# Designing a minibinder against an IrrE N-terminal-like protein

Our target was an IrrE N-terminal-like domain-containing protein from Bacillaceae.

Target sequence: MHCLCEVLDPAKYALEKPVAILEDKEALLSLFGIPSDFWLNMFQFDNRLLTVCFESNDLDYLRIIVVYDYPYFCSDKEIKEAIIFHELGHILHPVLEKEINHQAEISCDQNAVIHGHENGVKKVLAMLSRTARTINSPLLLEAAELRTKALNTEAC

Starting binder: MILLEKKVESGVDKYGDEVEVVAEKYLPLDEKTGKKKLAFKAHIKITYLDTGAILENDMDIPEDTDIEAIAKEALIFAENLKAFFLHAQ

Every structure and binding effect here was predicted by computer, not measured at the bench.

## Around the target's W39

We began with E73V in the binder's helix. By the model's reckoning, this was a weaker binder than the parent sequence, our best design at any given moment. E73 had rested against the target's P35 and W39 and hydrogen-bonded to the tryptophan. Valine cannot make that bond, though the variant's pose was too uncertain to confirm a cause.

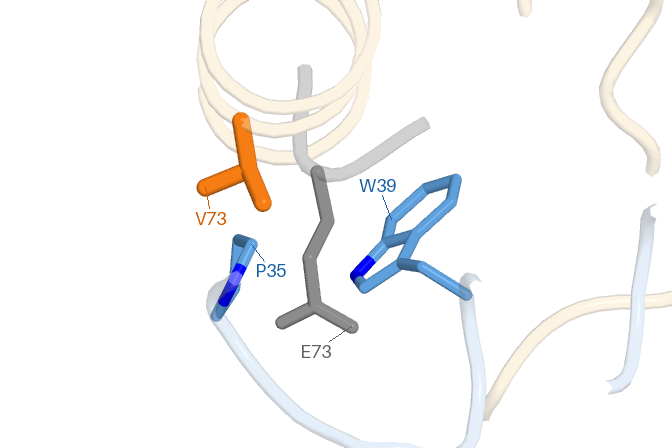
E73V beside target P35 and W39, with the old side chain gray, the new one orange and the target's residues blue. These views use one predicted model apiece and draw its polar contacts as dashes; the discussion ignores those that don't recur across predictions.

With I70M and F77D introduced in round two, predicted affinity fell sharply. Binder I70 had touched W39, while F77 had nestled among the target's I34, P35, W39, L40, F43 and F45. Burying a charge there should be costly, so I would suspect the aspartate, but the swaps came together and no reliable pose emerged.

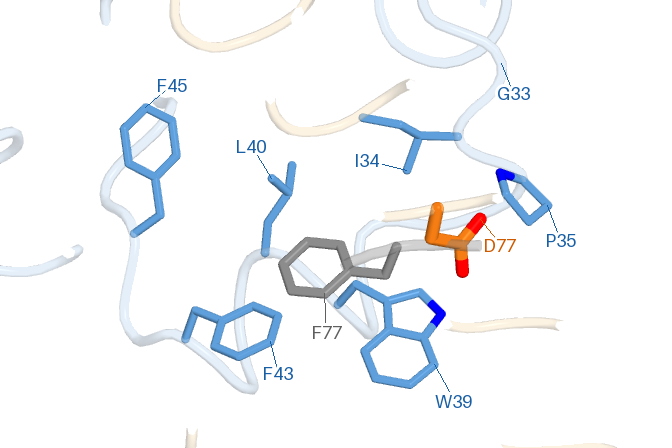
F77D among target G33, I34, P35, W39, L40, F43 and F45.

Round three tried E73I, which lowered predicted affinity relative to the parent sequence. Again the binder could not be placed with confidence. Isoleucine, like valine, is nonpolar and branches close to the backbone, so both results suggested that glutamate's reach and hydrogen bond mattered.

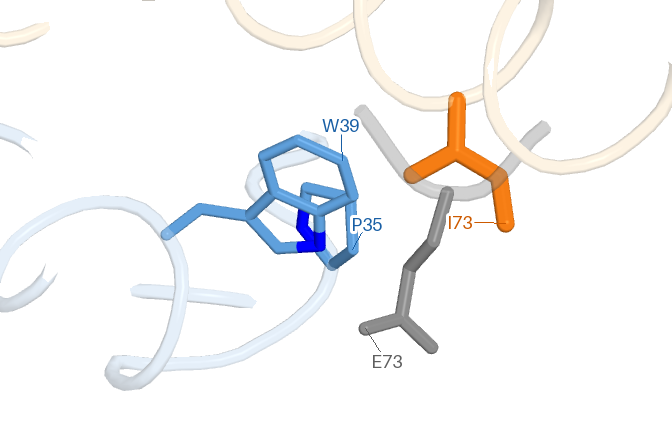
E73I next to target P35 and W39.

## The helix end and its neighbours

Next came E56T with A88V, and from what the model said, the pair likely diminished binding. E56, on a binder strand, had only grazed the target's F43, and A88, just past the helix, had sat against L50. Valine may have crowded that spot, but without a trustworthy pose we could blame neither swap.

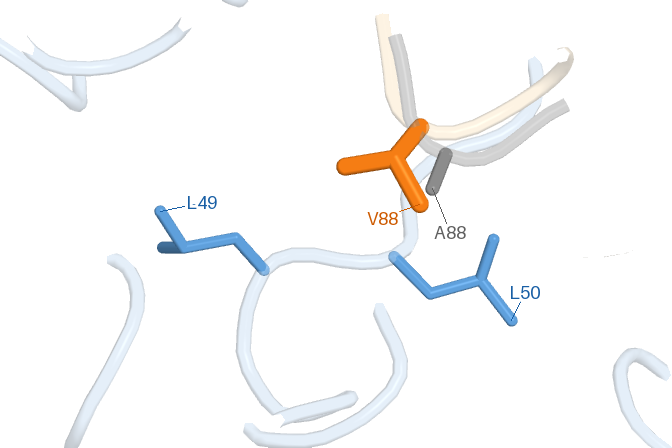
A88V near target L49 and L50.

In round five, the model reckoned H87Y about as good a binder as the parent sequence. The histidine had leaned on the target's F32. Tyrosine kept that contact, reached V95, and both touched and hydrogen-bonded to the backbone of the stretch from K98 to I100. Notice that a richer set of contacts brought no clear gain. We kept histidine.

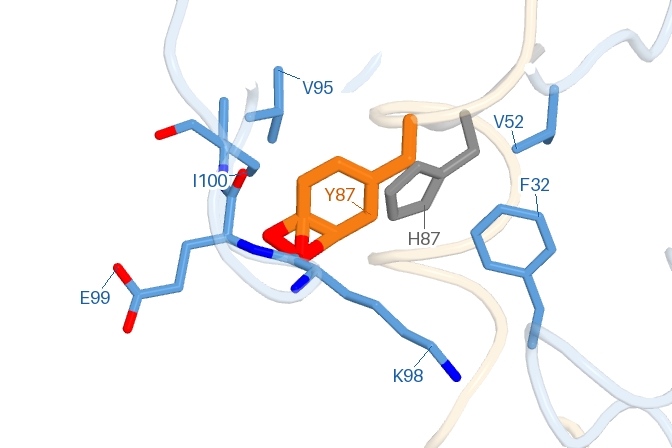
H87Y with target F32, V52, V95, K98, E99 and I100.

With A74V introduced further back along the helix, predicted affinity held steady. Both side chains touched the target's W39. Binder I44 and M59 picked up contacts, while E73 and I76 slipped off P35 and F77 off F45. Those shifts may have cancelled out, and alanine stayed.

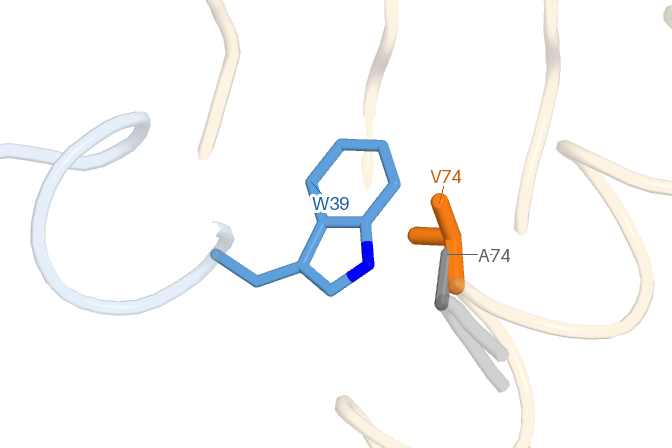
A74V against target W39.

Round seven paired I44P with L86F and lowered computed affinity from the parent's baseline. P44 kept isoleucine's contact with the target's W39 and added F43; F86 kept leucine's with I100 and L139 and added E99. However, binder Q89 lost its hydrogen bond to R147. Proline also tends to disrupt strands, so there were several possible explanations.

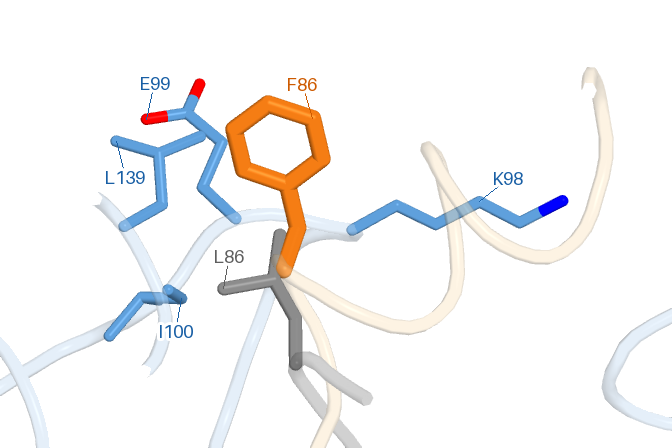
L86F by target K98, E99, I100 and L139, with the old binder laid onto the new pose.

## The target's N136 loop and nonpolar patch

Round eight tried T51S in a binder loop, and the model said it likely enhanced binding. Threonine had touched the target's N136 and P138. Serine gave up P138, but its backbone now hydrogen-bonded to N136. Perhaps dropping the methyl group let the loop settle closer. This became the parent sequence.

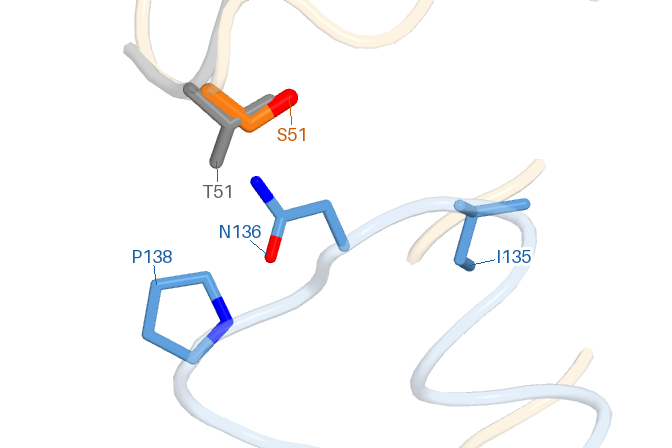
T51S near target I135, N136 and P138.

The next variant, P62E with F84M, was by the model's reckoning a stronger binder than that parent. Binder position 62 had no lasting target contact either way. F84 had met the target's L29, F32, I34, L40 and L50, and methionine retained F32, L40 and L50. Meanwhile binder K82 reached S137, and S51 lost its new hydrogen bond. A flexible side chain may have fitted the patch more comfortably, though we could not credit it alone. Both swaps went forward.

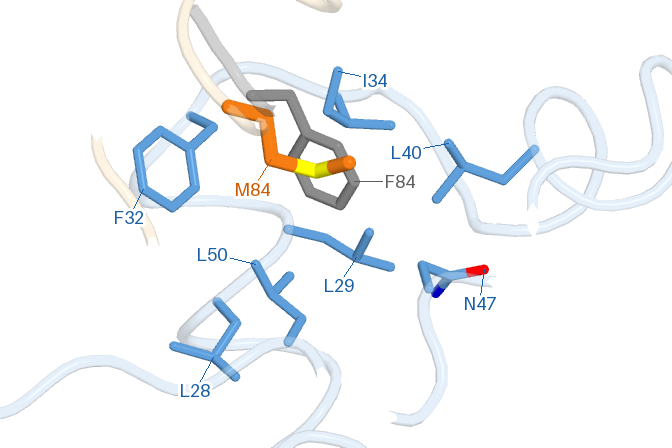
F84M among target L28, L29, F32, I34, L40, N47 and L50.

With D58S introduced in round ten, modelled affinity stayed about where it was. Aspartate and serine alike only brushed the target's M42, so this strand position seemed to have little say. The parent was unchanged.

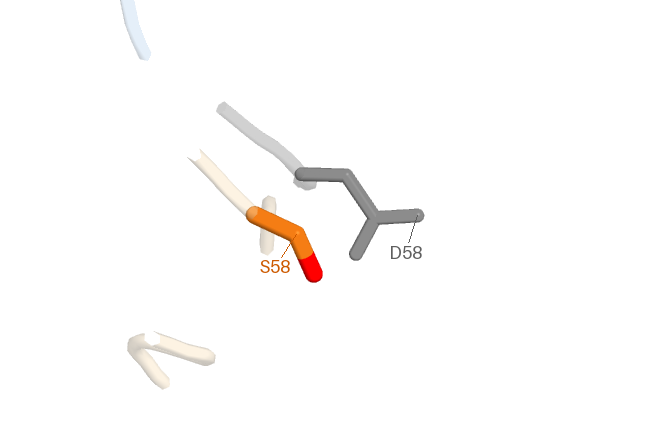
D58S, with no target residue close enough to be drawn.

We then combined M59K with M84F, which lowered predicted affinity against the parent sequence. K59 still lay along the target's F38 and M42, but brought a charge to a greasy surface. The restored phenylalanine added I34 to methionine's contacts. The result fitted a preference for methionine at 84, although the lysine could equally have explained it.

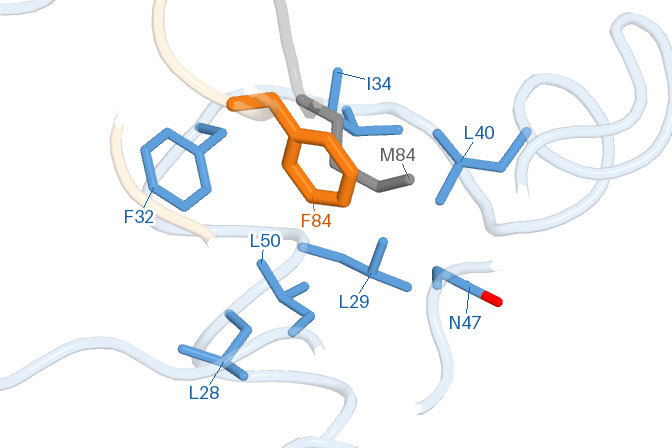
M84F among target L28, L29, F32, I34, L40, N47 and L50.

Round twelve was L55N, and from what the model said, it likely diminished binding severely. This strand leucine had bridged the target's F43, F45 and I135, whereas asparagine held only F43. Binder M59 and N80 also lost contacts, and L81 traded F45 for I135. A polar amide apparently could not replace leucine in this nonpolar core.

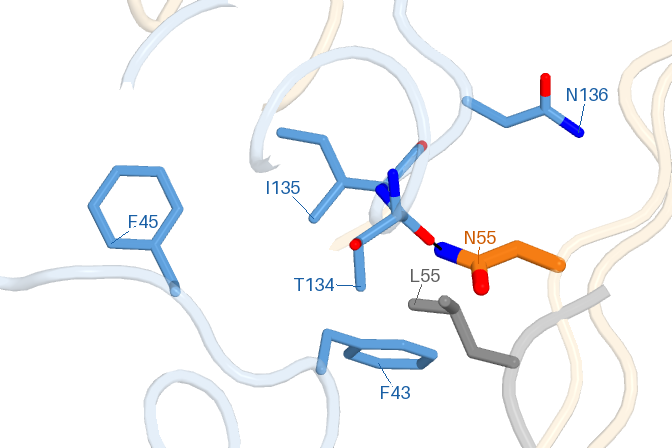
L55N with target F43, F45, T134, I135 and N136.

By the model's reckoning, I76L with L81F also made a weaker binder than the parent sequence. Position 76 touched the target's P35 either way. F81 spread beyond leucine's contact with F45 to L40, T131 and I135, but binder F85 came off F45 and K82 off S137. The larger ring may have displaced its neighbours, though it was never tested alone.

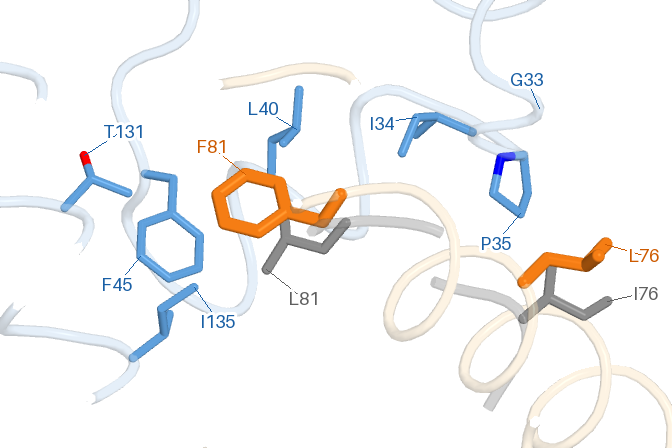
L81F and I76L with target G33, I34, P35, L40, F45, T131 and I135.

## The rim of the interface

With D17E and K82Q introduced in round fourteen, predicted affinity rose. Binder position 17 stayed clear of the target. Lysine had simply touched the target's S137, while glutamine also hydrogen-bonded to it. Binder S51 regained its bond to N136, Y15 reached L139 and L81 reached I135, though F77 lost L40. The amide plausibly suited this polar loop, but the pair shared the credit and both entered the parent sequence.

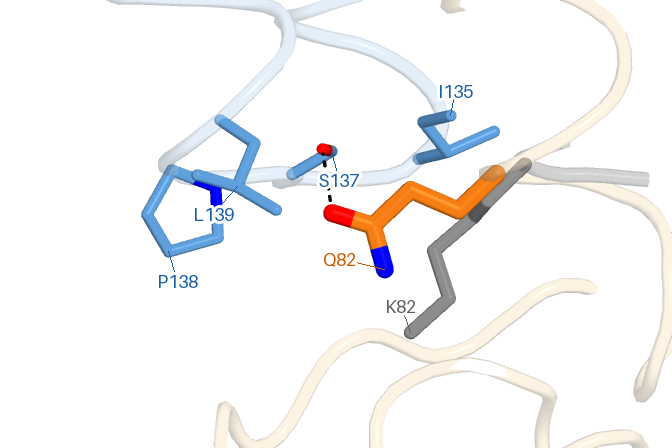
K82Q beside target I135, S137, P138 and L139.

Round fifteen tried E79I, which raised computed affinity above the new baseline. Neither side chain at this helix position made steady contact with the target. Elsewhere, binder Y15 gained I100, N57 gained F43 and F77 recovered L40, while M84 and F85 each shed a contact. Any benefit was presumably indirect, since the contacts did not really explain it. We carried I79 forward.

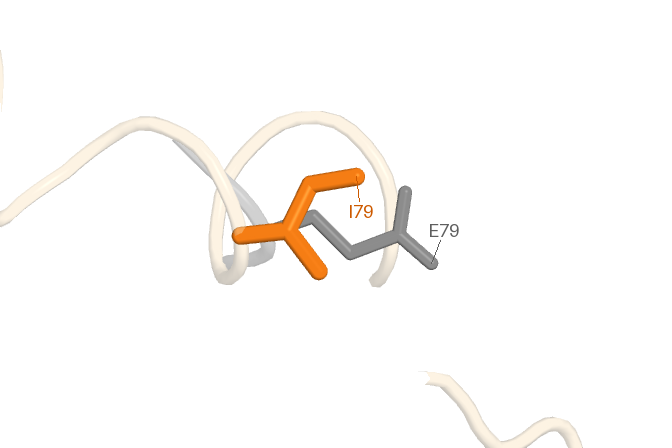
E79I, with no target residue near enough to be drawn.

Then came Y15L with A83N, which the model said likely had little effect on binding. Leucine in the binder's loop kept tyrosine's contact with the target's L139 but lost I100, and position 83 only skimmed F32 either way. Binder L55 and Q82 gained I135, while H87 lost K98 and Q89 lost a backbone hydrogen bond to the target's T51. The trade looked roughly even, and we kept neither swap.

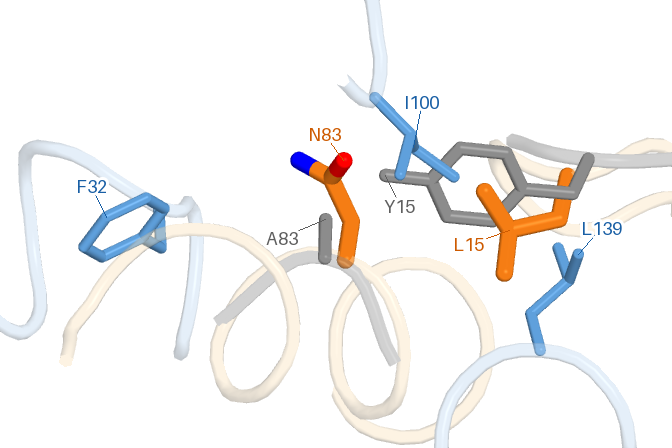
Y15L and A83N with target F32, I100 and L139.

## The interface as a whole

The best design was therefore the one from round fifteen, carrying D17E, T51S, P62E, E79I, K82Q and F84M. It was predicted to bind far better than the starting binder, with a confidently modelled interface.

Its sequence: MILLEKKVESGVDKYGEEVEVVAEKYLPLDEKTGKKKLAFKAHIKITYLDSGAILENDMDIEEDTDIEAIAKEALIFAINLQAMFLHAQ

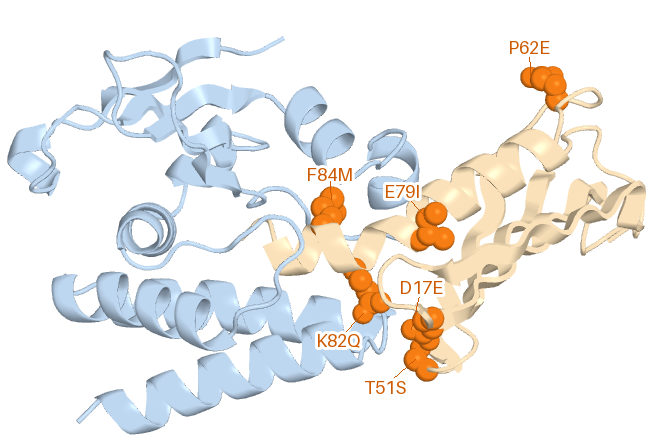
The whole final complex, with the target pale blue, the binder pale orange and side chains that differ from the start as orange spheres.

So what did this target want? The predictions favored nonpolar side chains over its W39, L40, F43 and F45. Binder L55 and F77 sat at the centre, supported by I44, I46, M59, I70, L81 and F85. Nearby, M84 covered the target's F32, L40 and L50, while Y15 and L86 covered I100 and L139.

Around that core, the predictions favored well-placed hydrogen bonds: glutamate at binder position 73 for W39, a small serine at 51 whose backbone met N136, and, less certainly, glutamine at 82 for S137. Binder N57, N80 and Q89 held the target's backbone, though those positions were never varied. Isoleucine at 79 was favored without steadily touching the target.

The predictions argued against a polar residue at 55 and against valine or isoleucine at 73. More tentatively, because these came in paired swaps, they disfavored charge at 59 or 77, proline at 44, and extra bulk at 81, 86 or 88. Larger side chains often made more contacts here without improving predicted binding.